# Side-chain choices in a minibinder for a TPR-like protein

The target was a tetratricopeptide repeat (TPR)-like superfamily protein from Pentapetalae.

Target sequence: MSCIITHRLEDSSQLSTNILSDALRSLDLLRSVLHPYNKKVAEVEDYLAQTFCSIGELQHARNHCQASIKILEKLYGHDHIVIGNELVKLASIQLSLGEPTFEESRNRINLIFSHHYGSHVDIIFPHLQFLKRGL

Starting binder sequence: MHNFFFLSEEELKEVVKELVKEAKKVAKGGSKKDKKEVKREIIIVLLWIASQGEGEKEAKKLEEALNLL

Folding the sequences together gives this model.
């Protein structure tokens, strides 16, 4: 039983490494052939951010999440709801890392959501009211 | 130390159960530092659930627990 568990954990780690290697290679290829603000580049950056979160590599996750957001900002503007949604993910990563940049992300999320939903923000995002109060 | 990211549905339920239990405990007799740390952990999980678009039931439990702190 413990030997089977050990092999499963080892196999899972190797699979995650292969997935990351493929995604990083994909990103390099896309960057070589596409405009740097192409939506596909942002999608692979976001995939990398989530994959790094799944294996606990939070600094890498943050970096790729920020890279994705920077592309989306060029595509949609700084105040688009898409940016707000991605900032929620970034804020979770930043807070887990204990980074002071969490507060900037929290403020931006509040501004974007207030702008787009006004008094309806509670209906659309019922579980994010705590972001208004700060830590 | 818990890993709050990419939890299975069952793992999420267990993490939320423990955080709610800790919130209730520190609300009654915890130090300022203990309350702040539990609050931080709850917020991390709430943000992650929101970013994934699922887990609304567990998010509601955490929001209620957060209000105790």
């Amino acid at each position: 039983m413990s030997c089977i568990i050990t092999h499963r954990l080892e196999d899972s780690s190797q699979l995650s490494t292969n997935i990351l290697s493929d995604a990083l290679r994909s990103l390099d290829l896309l960057r070589s052939v596409l405009h740097p603000y192409n939506k596909k580049v942002a999608e692979v950056e976001d995939y990398l951010a989530q994959t790094f979160c799944s294996i606990g590599e939070l600094q890498h996750a943050r970096n790729h999440c920020q890279a994705s957001i920077k592309i989306l900002e060029k595509l949609y503007g700084h105040d688009h709801i898409v940016i707000g949604n991605e900032l929620v993910k970034l804020a979770s990563i930043q807070l887990s890392l204990g980074e002071p940049t969490f507060e900037e992300s929290r403020n931006r999320i509040n501004l974007i959501f207030s702008h787009h939903y006004g008094s309806h923000v509670d209906i659309i995002f019922p579980h994010l009211q705590f972001l208004k109060r700060g830590l | 130390m818990h890993n709050f990211f990419f939890l299975s549905e069952e793992e999420l339920k267990e993490v939320v159960k423990e955080l709610v239990k800790e919130a209730k405990k520190v609300a009654k007799g915890g130090s300022k530092k203990d309350k702040k740390e539990v609050k931080r952990e709850i917020i991390i999980v709430l943000l992650w659930i929101a970013s994934q678009g699922e887990g609304e039931k567990e998010a509601k439990k955490l929001e209620e627990a957060l209000n105790l702190l």

Nothing here was measured in the laboratory: the structures and all effects on binding are a model's predictions.

## Step 1: L46A+L47V

L46A+L47V made a much poorer predicted binder than the starting design, which served as the first reference. Both leucines sat in the binder's second helix, where L46 touched target F130 and L47 lay against target V88, A91, S92, F130 and L131. The variant could not be placed reliably on the target. Shorter side chains probably left this largely hydrophobic patch underfilled, though neither mutation was tested alone.

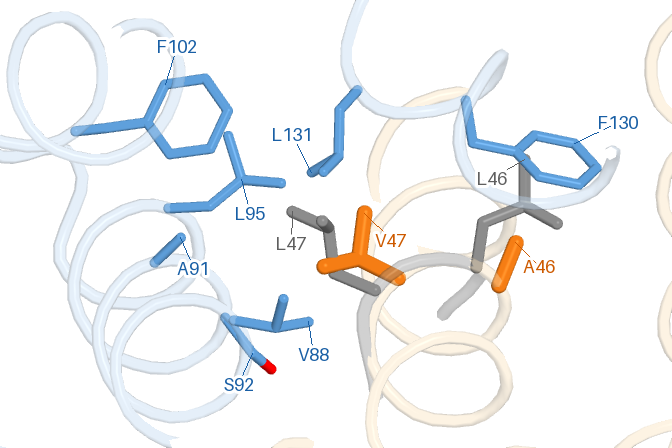
L46A+L47V near target V88, A91, F130 and L131, with old side chains in gray, new ones in orange and target residues in blue. Throughout, dashed lines are the polar contacts of just the one model drawn; the text goes by what most predictions agree on, which may be fewer bonds.

## Step 2: I44Y

The calculation strongly disfavored I44Y. In the second helix, I44 had rested against target L95 and S96 while its backbone formed a hydrogen bond to target S92. With tyrosine, no dependable binding arrangement emerged. A large ring may not fit where the helix comes so close to the target.

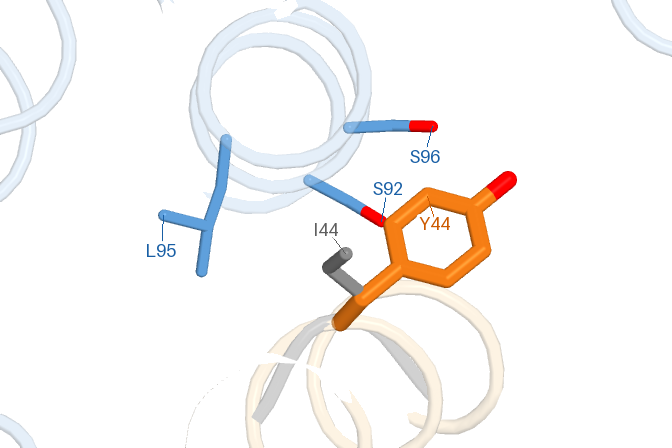
I44Y laid onto the reference pose, beside target S92, L95 and S96.

## Step 3: F5Y+I44Q

F5Y+I44Q was also a far poorer predicted binder. F5, in the binder's N-terminal loop, had nestled among target C53, L58, S92, I93 and S96. The pair added a hydroxyl there and put a polar amide in place of I44, and the binder's position became uncertain. Burying polar groups can be costly, but this step could not apportion the loss.

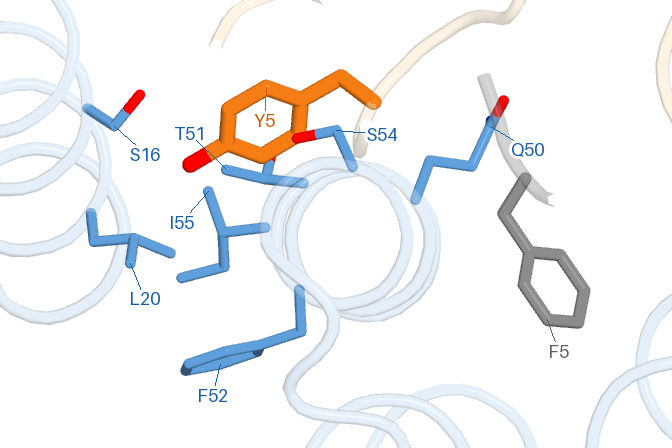
F5Y laid onto the reference pose, with target Q50, T51, F52, S54 and I55.

## Step 4: I43L+K60T

With I43L+K60T, predicted binding was essentially unchanged, and the reference stayed. In the second helix, L43 kept the isoleucine's contacts with target F130 and L135 but lost target L95. In the third helix, T60 formed a hydrogen bond to target H127, which the lysine had simply leaned on. Either both changes mattered little or their effects canceled.

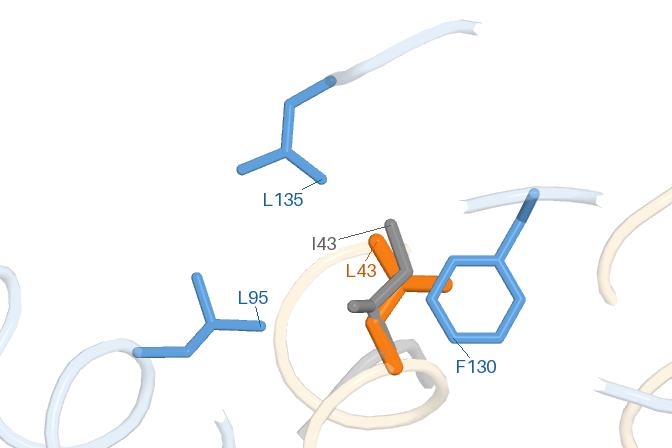
I43L with target L95, F130 and L135.

## Step 5: F6Y+E63K

F6Y+E63K was heavily disfavored by the calculation. The loop residue F6 had touched target S54, and E63 in the third helix had contacted target H127 and formed a hydrogen bond with it. The model found no convincing placement for the variant. The added hydroxyl, the reversed charge beside the histidine, or both could have been responsible.

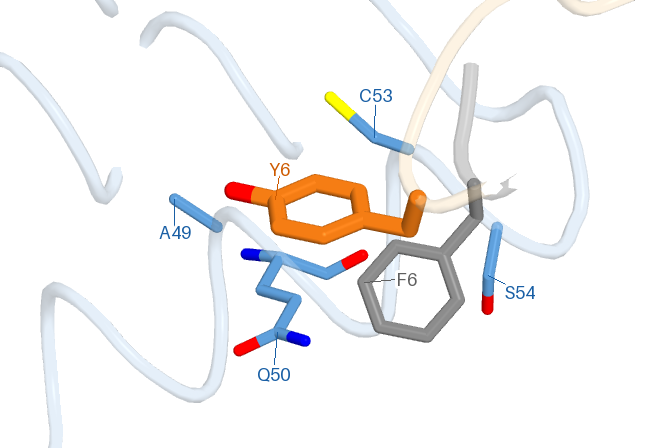
F6Y with target A49, Q50, C53 and S54.

## Step 6: R40N+A50T

R40N+A50T gave a poorer predicted binder. Both positions were in the second helix. R40 had formed hydrogen bonds to the backbone of target L95 and S96, whereas the shorter asparagine kept only a packing contact with L95. T50 traded the alanine's contact with target L128 for target F113 and F125 and a hydrogen bond to target H127.

The binder shifted, and its F5 left target C53, L58 and S96. The new contacts apparently did not repay those lost.

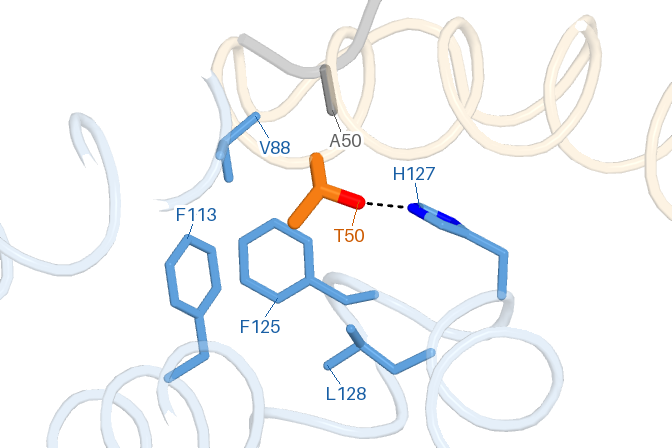
A50T with target V88, F113, F125, H127 and L128.

## Step 7: A50V

A50V was a much better predicted binder and became the reference. The valine retained the contact with target L128 and also reached target V88. Elsewhere, binder W48 gained a contact with target S92, and binder E56 with target H127.

Two extra methyl groups probably filled a hydrophobic gap. Threonine has nearly the same shape, so the contrast with step 6 suggested a preference for a nonpolar side chain, although R40N clouded that comparison.

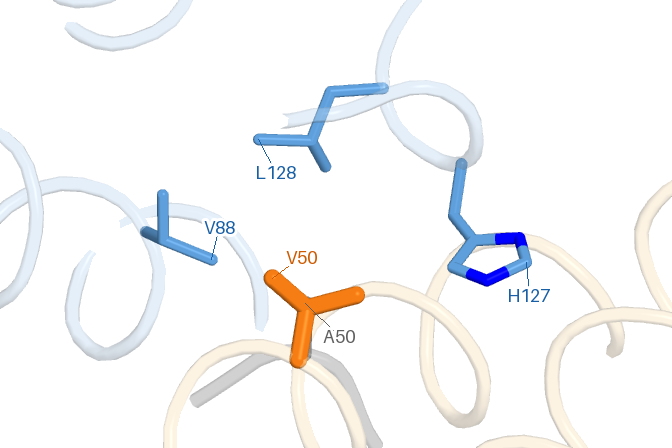
A50V with target V88, H127 and L128.

## Step 8: I43V+I44H

The calculation disfavored I43V+I44H by a wide margin, and the variant had no well-defined bound position. Valine shortened the side chain facing target L95, F130 and L135, while histidine brought a polar ring to the site beside target L95 and S96. The result matched the earlier replacements of I44, but I43V may have contributed.

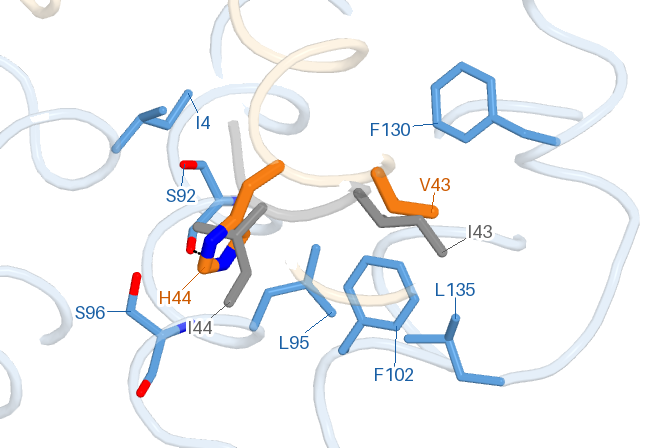
I43V+I44H with target S92, L95, S96, F130 and L135.

## Step 9: S51A

S51A produced a poorer predicted binder. The serine, in the second helix, had sat against target V88 and K89, which alanine only grazed. The binder moved: its N3 lost a hydrogen bond to the backbone of target C53, and its F5 exchanged target L58 and S96 for target Q50 and K89. The hydroxyl may have helped seat the helix, even without a hydrogen bond of its own to the target.

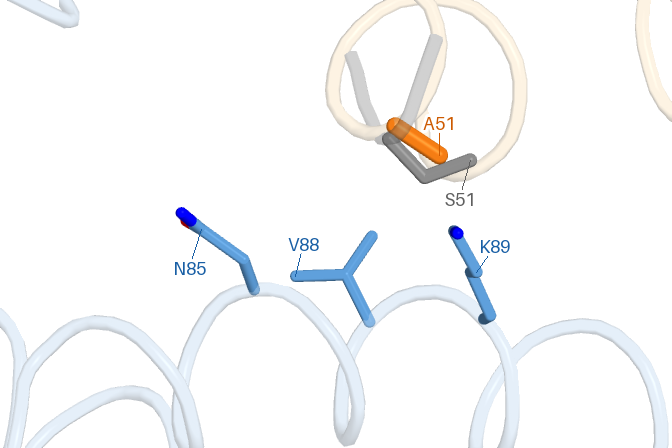
S51A with target N85, V88 and K89.

## Step 10: F5Y

On its own, F5Y was disfavored by the calculation. The tyrosine still touched target C53 and L58 and formed hydrogen bonds to target S92 and S96. However, it lost target I93, and binder W48 lost target S92. The new bonds may not have covered the cost of taking a hydroxyl out of water.

The loss was milder than in step 3, pointing to a role for I44Q there, though the references differed.

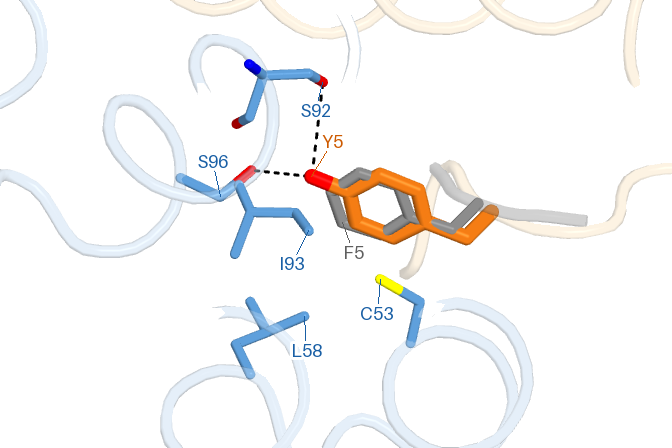
F5Y with target C53, L58, S92, I93 and S96.

## Step 11: V50Q+Q52P

V50Q+Q52P yielded a far poorer predicted binder. Glutamine at binder position 50 lost target L128 and scarcely reached target V88. Further along the helix, Q52 had brushed target Q50 and K89, while proline made no lasting contact. The binder shifted, and its W48 came away from target C53, K89 and S92. A polar group at a hydrophobic site and a helix-distorting proline were both plausible causes.

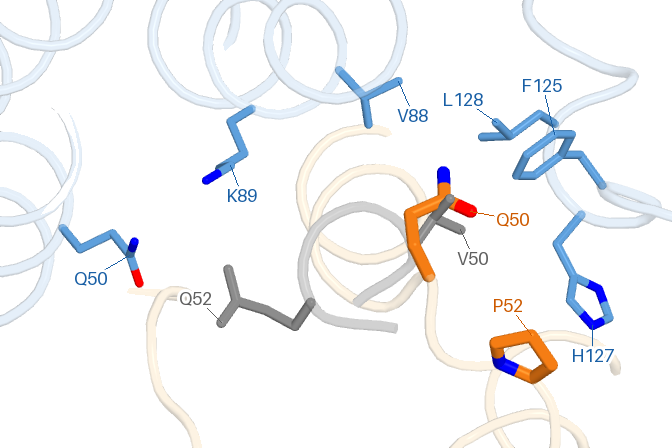
V50Q+Q52P with target Q50, V88, K89 and L128.

## Step 12: Q52S

Q52S was strongly disfavored. Serine did not maintain the glutamine's light contacts with target Q50 and K89. As the binder moved, its I44 lost the backbone hydrogen bond to target S92, and its W48 lost target C53 and K89.

The original contacts at position 52 were too slight to explain so large an effect. Serine and proline both suit helices less well than glutamine, so helix stability may have been involved.

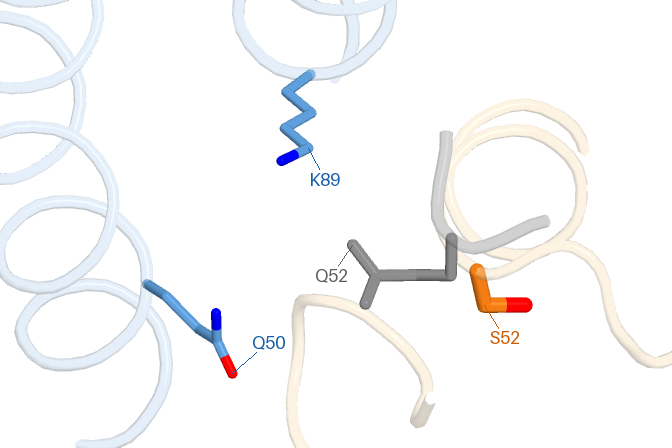
Q52S with target Q50 and K89.

## Step 13: W48T

The W48T variant was a much poorer predicted binder. From the second helix, the tryptophan had spanned target C53, K89, S92 and I93, but threonine made only a glancing contact with S92. In the shifted complex, binder N3 lost its hydrogen bond to target C53, and binder F5 left target L58 and S96. The broad indole ring probably both covered target surface and held the loop in register.

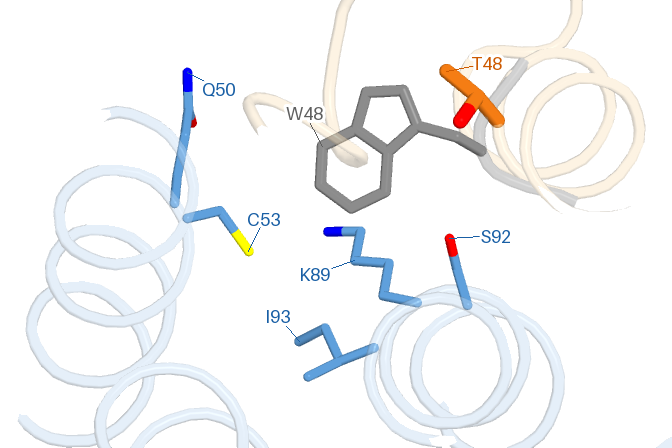
W48T with target Q50, C53, K89, S92 and I93.

## Step 14: L47Q

L47Q was sharply disfavored by the calculation, which could not settle on a bound arrangement. Glutamine is close to leucine in size, but its amide would have faced the mostly nonpolar patch around target V88, A91, F130 and L131. Together with step 1, this suggested that the site needed both bulk and hydrophobicity.

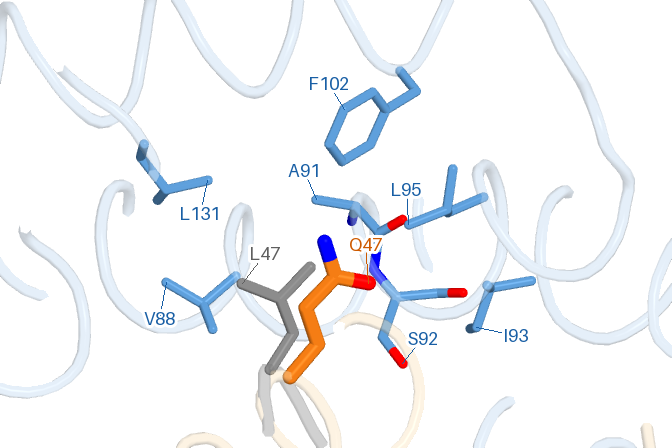
L47Q laid onto the reference pose, with target V88, A91, S92, L95 and L131.

## Step 15: I44M

I44M made a far poorer predicted binder. Methionine preserved the backbone hydrogen bond to target S92 and the contacts with target L95 and S96, yet the binder shifted and its F6 lost target Q50. These contacts hardly accounted for the size of the loss. Since tyrosine, glutamine and histidine had also appeared in disfavored variants, the site may depend on isoleucine's compact, branched shape.

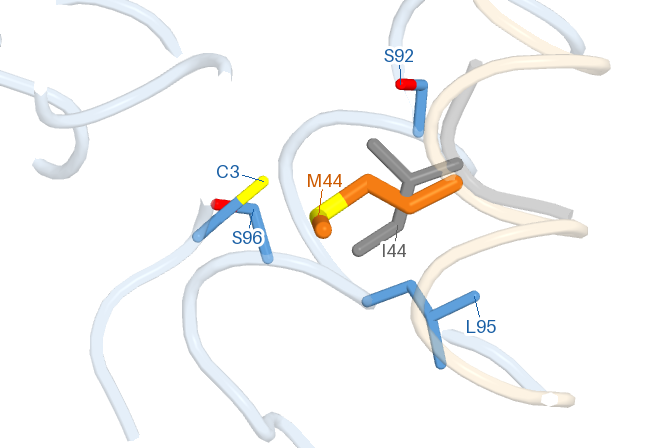
I44M with target S92, L95 and S96.

## Step 16: A59Y

The calculation disfavored A59Y. The alanine, in the third helix, had touched target H127. Tyrosine kept that contact and added target F130 and a hydrogen bond to the H127 backbone. But the binder moved, separating its F6 from target Q50 and S54 and its W48 from target S92. The larger ring seemed to gain locally at the expense of the overall fit.

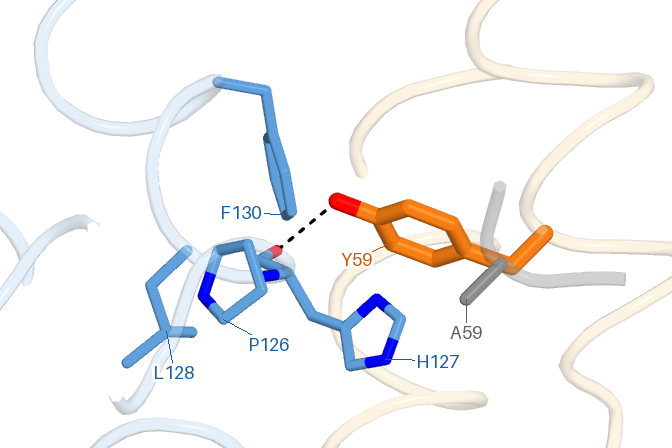
A59Y with target P126, H127, L128 and F130.

## Step 17: F6G+E63S

F6G+E63S was a better predicted binder and became the reference, with A50V retained. Glycine gave up the phenylalanine's packing against target Q50 and S54, and S63 touched target H127 without the glutamate's hydrogen bond. Binder W48 gained target Q50 but lost target S92, while binder F5 lost target I93.

The contacts did not readily explain the gain. Glycine may have relaxed the loop, or removing a charge may have helped near the histidine, but neither mutation was isolated.

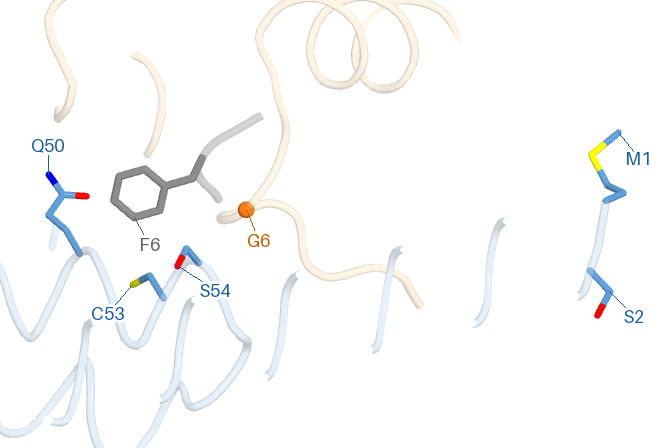
F6G with target Q50, C53 and S54.

## Step 18: I43T+S63Y

I43T+S63Y was neither favored nor disfavored to any clear degree, so it was not carried forward. T43 kept the contacts with target L95, F130 and L135. Y63 extended beyond target H127 to Q129 and F130, forming a hydrogen bond with Q129. Meanwhile, binder E56 lost its hydrogen bond to target H127, and binder K60 lost contact with the same residue. Gains and losses may have balanced.

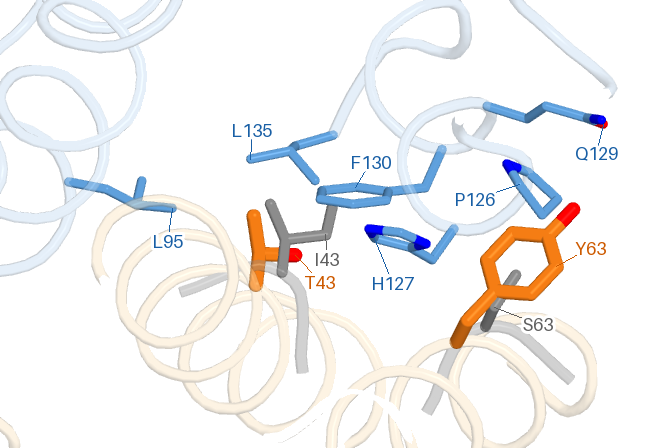
I43T+S63Y with target L95, H127, Q129, F130 and L135.

## Step 19: E56Q

E56Q left predicted binding about the same, and the reference was kept. The glutamate, in the third helix, had formed a hydrogen bond to target H127, which glutamine only skimmed. That bond apparently added little, perhaps because water could satisfy both partners about as well.

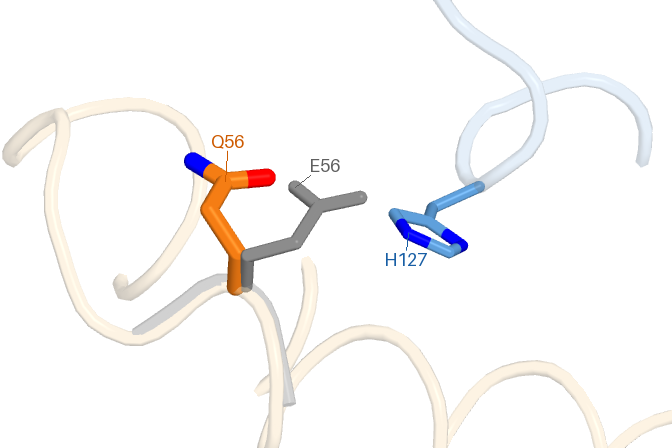
E56Q with target H127.

## What the predictions favor for this target

The best design came from step 17 and carried F6G+A50V+E63S. It was a far better predicted binder than the starting design, and its interface was modelled with confidence.

Final binder sequence: MHNFFGLSEEELKEVVKELVKEAKKVAKGGSKKDKKEVKREIIIVLLWIVSQGEGEKEAKKLSEALNLL

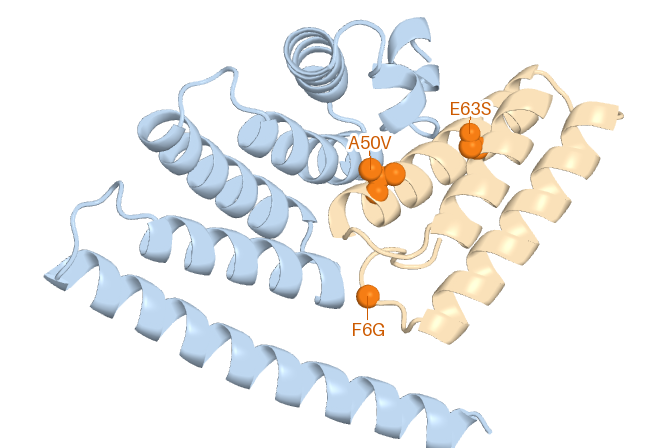
The whole final complex, with the target in pale blue, the binder in pale orange and the side chains that differ from the start as orange spheres.

The binder's second helix carried most of the interface. The predictions favored isoleucine at 44 against target L95 and S96, leucine at 47 in the patch around target V88, A91, F130 and L131, and tryptophan at 48 across target C53 and K89. Valine at 50, bridging target V88 and L128, gave the clearest gain. Serine at 51 and glutamine at 52 were worth keeping, and Q52 formed a hydrogen bond to target Q50 in the final model. Binder R40 and L46 also made contacts, but were changed only in disfavored pairs.

In the binder's loop, phenylalanine was preferred to tyrosine at 5, beside target C53 and L58. Glycine at 6 was favored together with serine at 63. There appeared to be more freedom at 43 and at 56, 60 and 63 around target H127, although most of that evidence came from paired mutations.

The predictions argued against replacing I44, making L47 polar, shrinking W48 or putting a bulky ring at 59. Extra hydrogen bonds did not by themselves improve predicted binding, and the calculation favored close hydrophobic packing that left the rest of the binder in place.